Client: A tryptophan sits on a helix in this site on the target, a gene transfer agent family protein from Methylobacteriaceae.

The target sequence is MSDTTVTAFLGDRDRAFDLTPQVIELERVTGTGIGALIRRVIAGDFHATDMPEIVRLGLIGGGEKPKDAAALVAAYVTGRPLAETHQLATLIALALWNGVPKVAEAKVPEDELPGGFEIRFPDGRVEIVSGEAA

The starting antibody Fv is VH: EVQLVESGGGLVQPGGSLRLSCAASGFTLKYGFVHWVRQAPGKGLEWVAVVLTSNGLKNYADSVKGRFTISADTSKNTAYLQMNSLRAEDTAVYYCSREGEDLIGLMAYWGQGTLVTVSS VL: DIQMTQSPSSLSASVGDRVTITCRASQDIRDNLAWYQQKPGKAPKLLIYSATTLHSGVPSRFSGSRSGTDFTLTISSLQPEDFATYYCQQLDLIRLRGTFGQGTKVEIK

Folding the sequences together gives this model.
């Protein structure tokens, strides 16, 4: 489900970014196929609108309302040094390209869980992999 | 012809420092991921560090974090690994590697390696 | 971190044998797995990326497959030049880390 969602800091807090629901729109507004766009962003050969649109559409795909996403880009991306946005845009693009691996700490509990096992994340969060919806 | 050549290895005492270089020819390091991977004698491969040369995103293996620094000078087409506070367990052949065309982040090109020996 | 458990640690085989090497990821890594071959005294060589795609110049006797978090490298008919150590690797481009399996040494019987 959130296989391409990455959490990263923007402005005053961590926010979710996910380009997958927005790939067609991103291609339309940048005029570029998604593969070529990702490669030019990673290489640092981006066009001026590439990074703001990646951030904006990443926010929308991550659950932000369109007006709120536009406001965040206006507040924290537009007019800022390009280097600041480039690292964030790269992470969002890589999440789409590579997927976001979940951290796992597989453990077989003594009371075996139905059809799954617990994953313990570094932040202390525990999720059950397979067998039950999160 | 694409080549990566590591240099700067040698014998050093524990607590010492070395700087490894990875000189590229036949392609530019400007636009991609560069990795360092090491292999202790008779052991398996261990990833050490990576840098994305276009924007400086980087990370390190936990075993070297705080002691090693990866960098690149794209004007010299060379990547570096600054190794400080060296320990005996850092003894290894150090390889640099680079992604291939259309192979984002993958280690398609490798140098021949440079040996670092940390010993009293 | 993601752990890559590779098995077996070594195997003996004859020329012409079908060889299978398995790598298990500790979590879902999708197709983000590569296979490398290393001969003694040489740098590793990329064989397969994206779990199943042969790198340019790699003979078709090499193949990769995925079932969930289990990945397999297969050599359909072992040749003399295939005696080497094989490594799987997961590359986590989000955390900017790479994890190698411990390696599988393929030896002549």

How does the antibody meet it?

Consultant: Heavy-chain I104 rests against that tryptophan, target W97, while light-chain loops cover the end of the helix and the loop beyond. Numbering is sequential along each chain. All structures and outcomes here are computed, and none has been checked by experiment. Each trial is compared with the incumbent, the best design so far.

Client: Take heavy-chain Y31→I/light-chain N32→M. The tyrosine touches target A43, and the asparagine hydrogen-bonds to target N98.

Consultant: The pair is predicted to be tolerated, without displacing the incumbent. The pose shifts, the isoleucine still meets A43, and the methionine trades hydrogen bonds for packing on target N98 and P101, which may compensate.

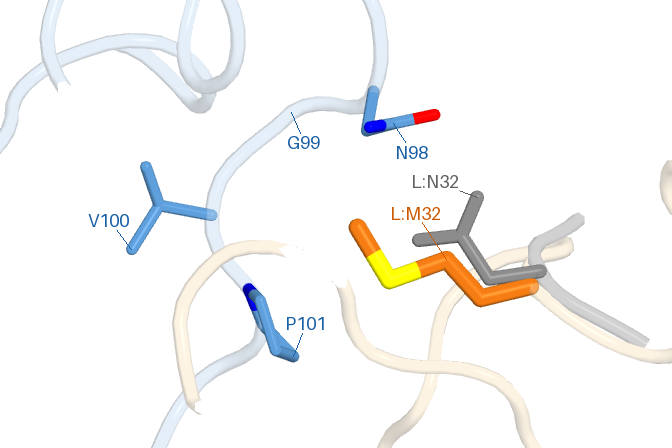
Light-chain N32→M near target N98 and P101, old binder overlaid on the new pose, with the old side chain gray, the new orange and the target blue. The close-ups each come from a single predicted structure, whose polar contacts are dashed; the discussion ignores those that don't recur across predictions.

Client: And heavy-chain G56→K/I104→V? The glycine grazes target Q87; the isoleucine lies against target I42 and W97.

Consultant: Predicted affinity is far lower, with no reliable pose. Valine may underfill that hydrophobic patch, or lysine may strain a loop suited to glycine.

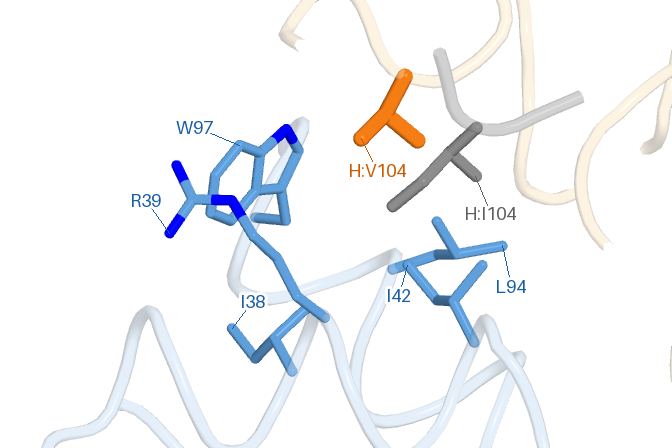
Heavy-chain I104→V beside target I42 and W97.

Client: What about heavy-chain L52→Y/G56→S/I104→Y, where the leucine also touches target I42?

Consultant: This is a much poorer predicted binder, and its placement is uncertain. Two aromatic rings might crowd I42, though losing the glycine could explain both this trial and the previous one.

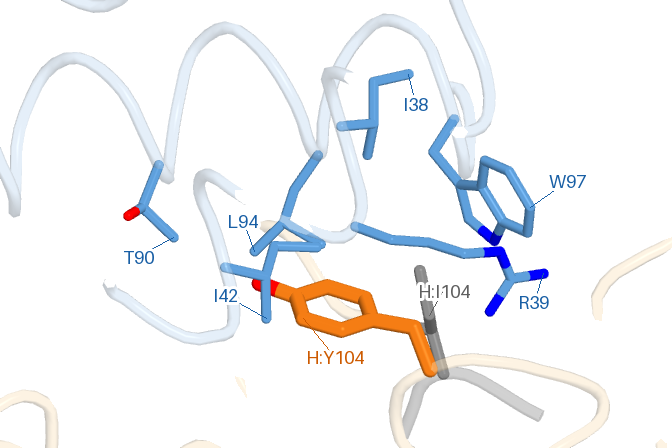
Heavy-chain I104→Y near target I42 and W97, overlaid on the earlier pose.

Client: Consider heavy-chain Y31→W/L57→S/light-chain D28→F. The originals respectively touch target A43, pack against Q87 and T90, and brush P101 and K102.

Consultant: The modelled interface deteriorates, and no dependable pose emerges. Serine plausibly gives up the leucine's packing, but either new aromatic could contribute.

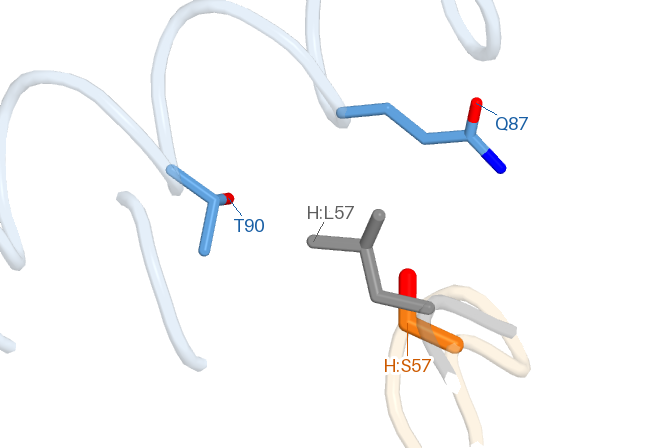
Heavy-chain L57→S beside target Q87 and T90.

Client: How about light-chain T52→D/I94→V? The threonine has no consistent contact; the isoleucine sits against target L94, A95 and V100.

Consultant: Predicted affinity is higher, so both mutations carry forward. Valine keeps all three neighbours in a shifted pose, and the aspartate makes no lasting contact. The smaller hydrophobe may fit more easily, but the contacts don't settle it.

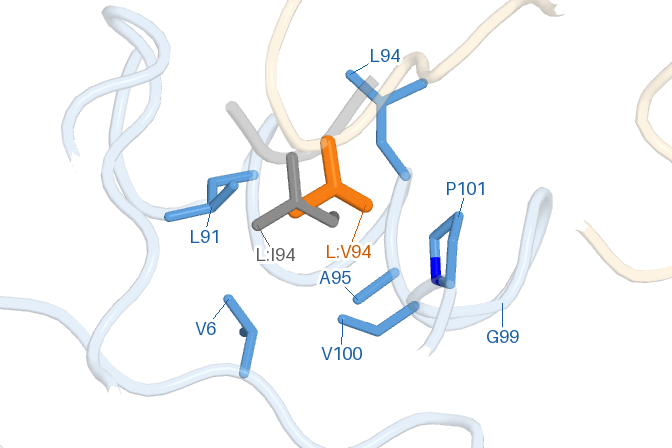
Light-chain I94→V among target L94, A95 and V100.

Client: Next is heavy-chain S54→F/light-chain Q27→R/L93→F. The serine hydrogen-bonds to target I42's backbone, the glutamine skims target K102 through A104, and the leucine packs against target L94 and N98.

Consultant: These are predicted to be severely damaging. The pose moves: heavy-chain F54 spreads over target A43, G44, F46 and H86, and light-chain R27 meets V103. But the serine's hydrogen bond disappears and light-chain F93 loses target L94, losses that may outweigh the added packing.

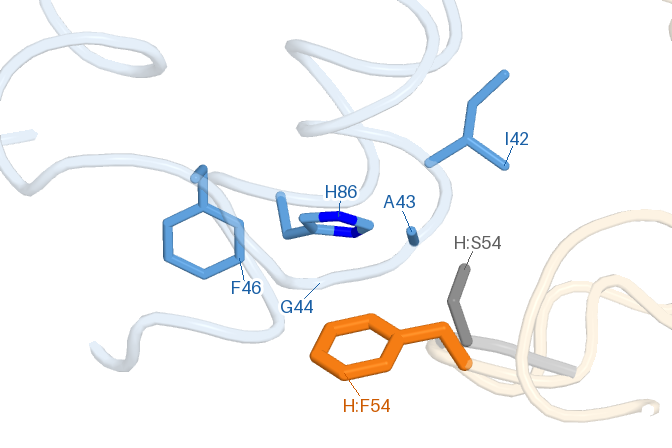
Heavy-chain S54→F near target I42, A43, F46 and H86, old binder overlaid on the new pose.

Client: What of light-chain L93→I/L96→N? The first leucine contacts target L94 and N98, the second nothing consistently.

Consultant: The modelled interface deteriorates sharply. The pose shifts, yet isoleucine keeps both partners and asparagine finds none, so the contacts leave this unexplained.

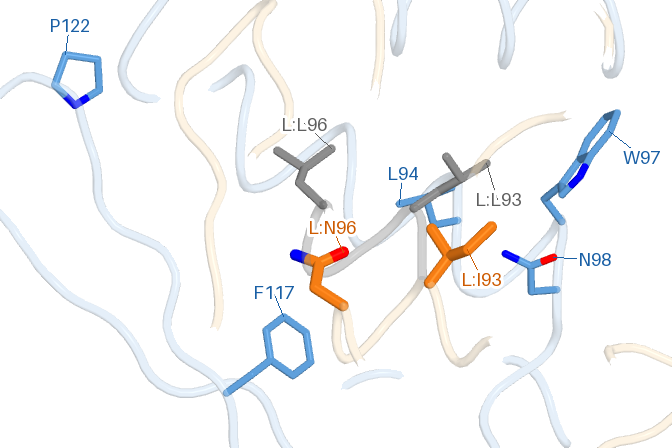
Light-chain L93→I/L96→N with target L94, N98 and F117.

Client: And heavy-chain Y31→A/L52→D/light-chain L96→G? Only the first two have steady contacts, with target A43 and I42 respectively.

Consultant: Predicted affinity is much lower, and the pose is unresolved. A charge against hydrophobic I42 could be costly, as could a more flexible light-chain loop.

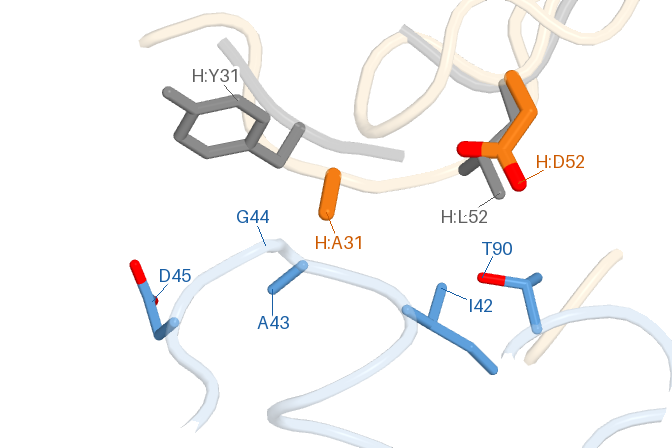
Heavy-chain Y31→A/L52→D near target I42 and A43, overlaid on the earlier pose.

Client: Heavy-chain N59→L/light-chain L96→M/R97→H replaces three residues without stable target contacts. What happens?

Consultant: It is a far poorer predicted binder, with no trustworthy pose. Lost contacts cannot account for that; perhaps these residues support the binding loops.

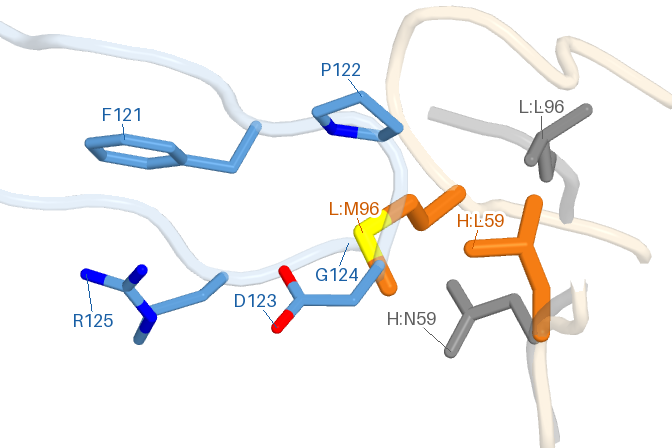
Heavy-chain N59→L/light-chain L96→M near target F121 through R125, overlaid on the earlier pose.

Client: Then light-chain Q27→V/L93→N? The glutamine skims target K102 through A104, and the leucine meets target L94 and N98.

Consultant: Predicted affinity is about unchanged, and the incumbent stays. In a shifted pose, valine packs against target V103, while asparagine keeps both partners and hydrogen-bonds to N98. That bond may offset the loss of hydrophobicity.

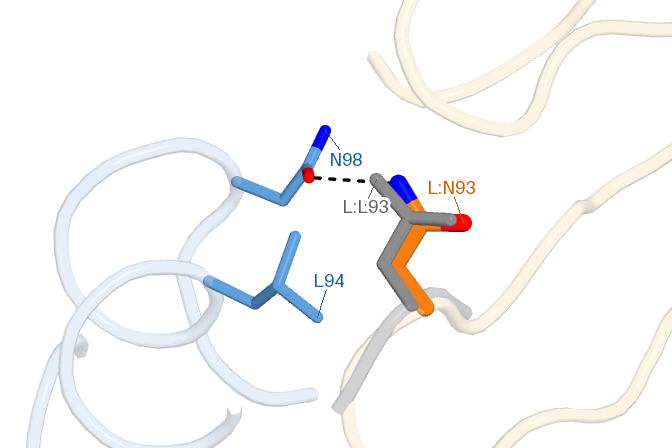
Light-chain L93→N beside target L94 and N98, old binder overlaid on the new pose.

Client: How does heavy-chain Y31→P/E99→D/A108→D fare? Of these, only the tyrosine steadily touches the target, at A43.

Consultant: The modelled interface improves, making this the incumbent. Proline retains A43, neither aspartate makes a steady contact, and the pose shifts so that light-chain V94 and R95 reach target F121. Altered loop shape may be responsible, though no single mutation can take the credit.

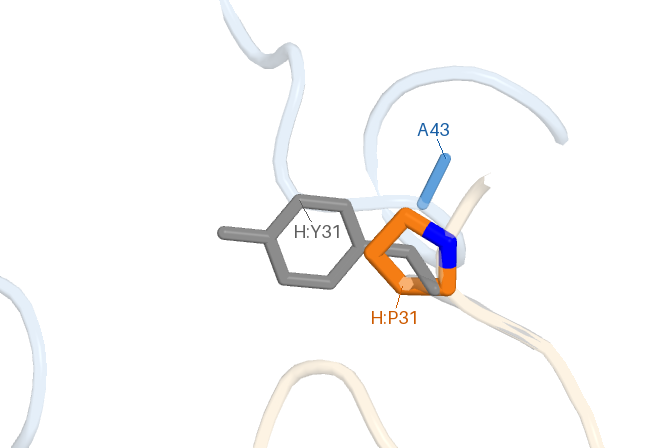
Heavy-chain Y31→P beside target A43, old binder overlaid on the new pose.

Client: Take heavy-chain N55→Y/light-chain L93→A/L96→I. The asparagine packs against target H86 and hydrogen-bonds to Q87 and T90. Light-chain L93 meets target L94 and N98, while light-chain L96 has no regular partner.

Consultant: The combination is predicted to be very damaging, leaving no credible pose. Tyrosine probably cannot reproduce the compact asparagine's bonding, and alanine offers less packing.

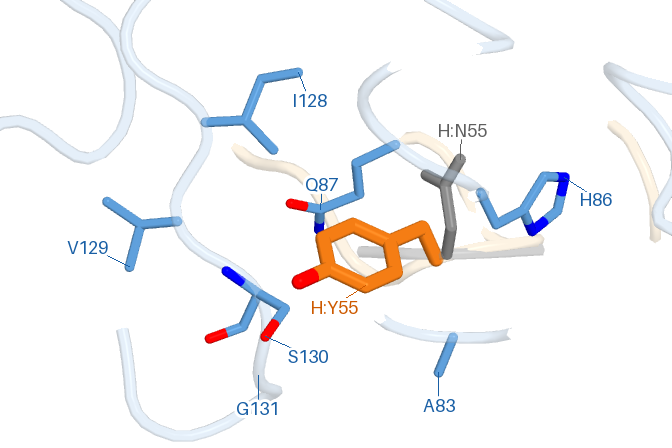
Heavy-chain N55→Y near target H86 and Q87, overlaid on the earlier pose.

Client: What about heavy-chain F33→L/L52→I/L57→M? These pack respectively against target L94, I42, and Q87 with T90.

Consultant: This is a better predicted binder, and all three carry forward. The new leucine and isoleucine touch the target only lightly, while methionine keeps Q87 and T90 and adds target L91 and F117. Light-chain R30 also gains packing on target D3. Methionine's flexible hydrophobic reach is a plausible cause, although it is never tried alone.

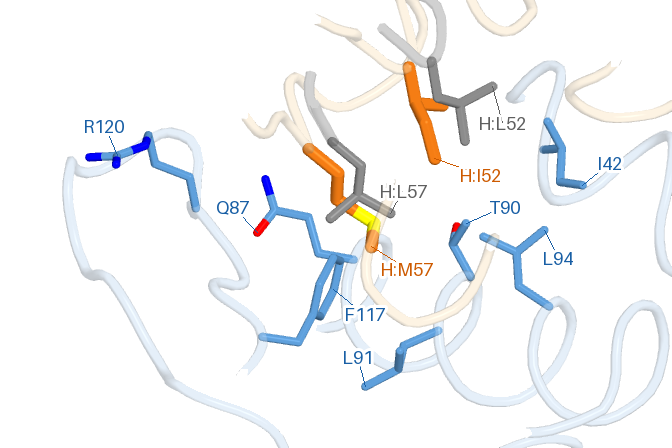
Heavy-chain L57→M/L52→I among target I42, Q87, T90, L91 and F117.

Client: And heavy-chain S54→G/D102→I/I104→D? The serine bonds to target I42's backbone, the aspartate grazes target R39, and the isoleucine lies on target I42 and W97.

Consultant: Predicted affinity is far lower, with no convincing pose. Glycine removes the bonding hydroxyl, and aspartate brings charge to a hydrophobic patch; either could matter.

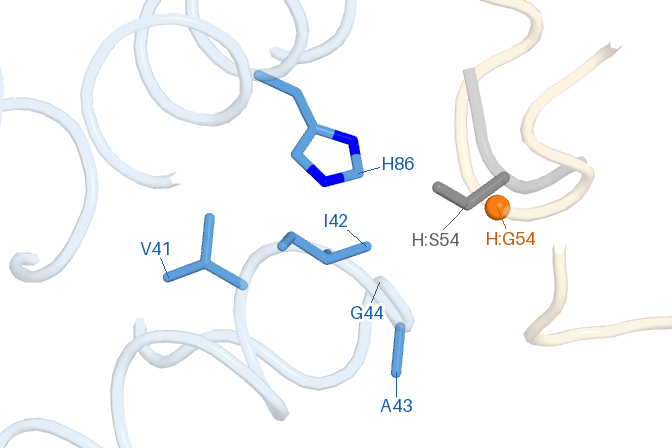
Heavy-chain S54→G near target I42 and A43.

Client: Consider heavy-chain N59→F/light-chain R30→K/R95→N. The asparagine brushes target F117. Light-chain R30 forms a salt bridge with target D3, and light-chain R95 bonds to target P101's backbone and packs against F117.

Consultant: The modelled interface deteriorates greatly, and the placement is unreliable. Lysine keeps the charge but not arginine's geometry, asparagine may be too short to span P101 and F117, and phenylalanine could crowd the site.

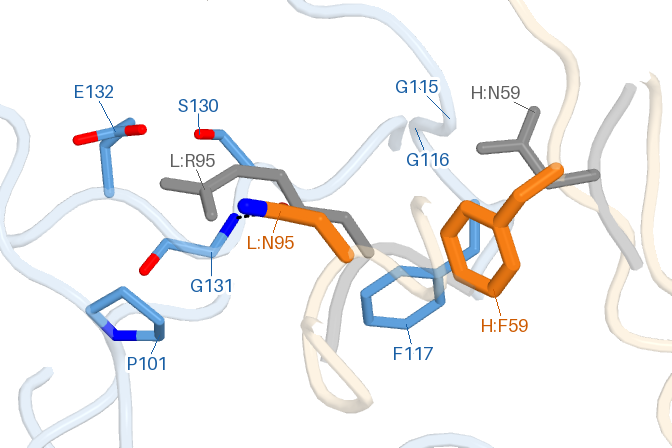
Light-chain R95→N/heavy-chain N59→F near target P101 and F117.

Client: What of heavy-chain P31→G/light-chain D92→N/R95→S? The proline touches target A43, the aspartate P101, and the arginine P101 and F117.

Consultant: It is a poorer predicted binder. Glycine only grazes target I42 and A43, asparagine keeps P101, and serine meets target E127 instead of the arginine's partners. Losing the arginine's hydrogen bond and packing is a likely contributor.

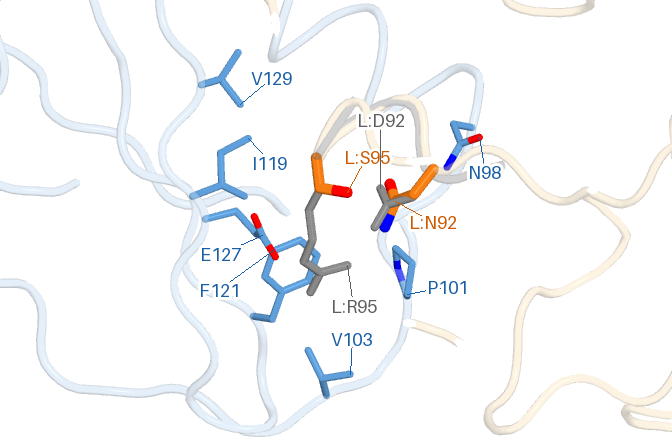
Light-chain R95→S/D92→N with target P101 and E127.

Client: And heavy-chain N55→G/light-chain D28→E? The asparagine engages target H86, Q87 and T90; the aspartate just brushes target P101 and K102.

Consultant: Predicted affinity is much lower. Glycine keeps the backbone hydrogen bond to Q87 but loses the packing and the T90 bond, and heavy-chain M57 loses target L91. Glutamate's contacts match aspartate's, which points toward the missing asparagine side chain.

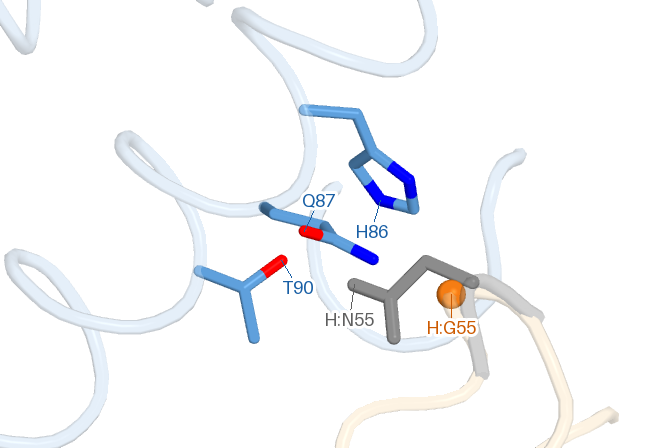
Heavy-chain N55→G beside target H86, Q87 and T90.

Client: Which design is best overall?

Consultant: The incumbent combining heavy-chain Y31→P/F33→L/L52→I/L57→M/E99→D/A108→D and light-chain T52→D/I94→V. It is a far better predicted binder than the start, with a confidently modelled interface.

Its sequence is VH: EVQLVESGGGLVQPGGSLRLSCAASGFTLKPGLVHWVRQAPGKGLEWVAVVITSNGMKNYADSVKGRFTISADTSKNTAYLQMNSLRAEDTAVYYCSRDGEDLIGLMDYWGQGTLVTVSS VL: DIQMTQSPSSLSASVGDRVTITCRASQDIRDNLAWYQQKPGKAPKLLIYSADTLHSGVPSRFSGSRSGTDFTLTISSLQPEDFATYYCQQLDLVRLRGTFGQGTKVEIK

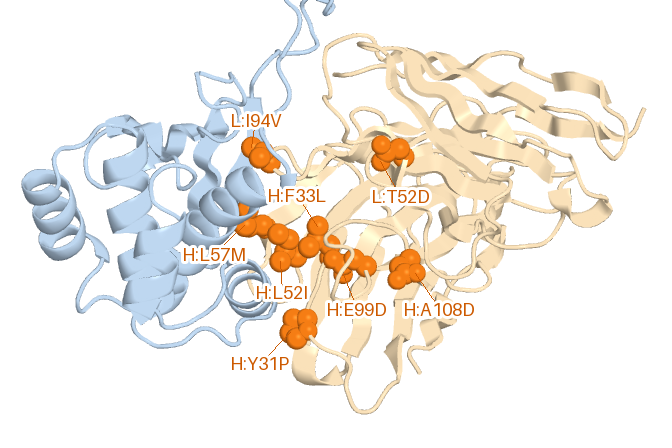
The whole final complex, target pale blue and binder pale orange, with side chains that differ from the start as orange spheres.

Client: So what does this target want from a binder?

Consultant: The predictions favor aliphatic side chains on its hydrophobic patches: heavy-chain I104 against target I42 and W97, heavy-chain M57 reaching L91 and F117, and light-chain V94 against A95 and V100. They favor small polar residues alongside, with heavy-chain S54 bonding to target I42's backbone and heavy-chain N55 to Q87 and T90. Light-chain arginines at 30 and 95 suit target D3 and P101. Light-chain 93 appears to accept leucine or asparagine, and heavy-chain 31 needs no aromatic ring.

Since mutations come in groups, the cautions are inferences. The predictions argue against aromatics at heavy-chain 52, 54 and 55, acidic residues facing target I42, and replacing heavy-chain G56 or light-chain L96, even though those two initially make little or no contact.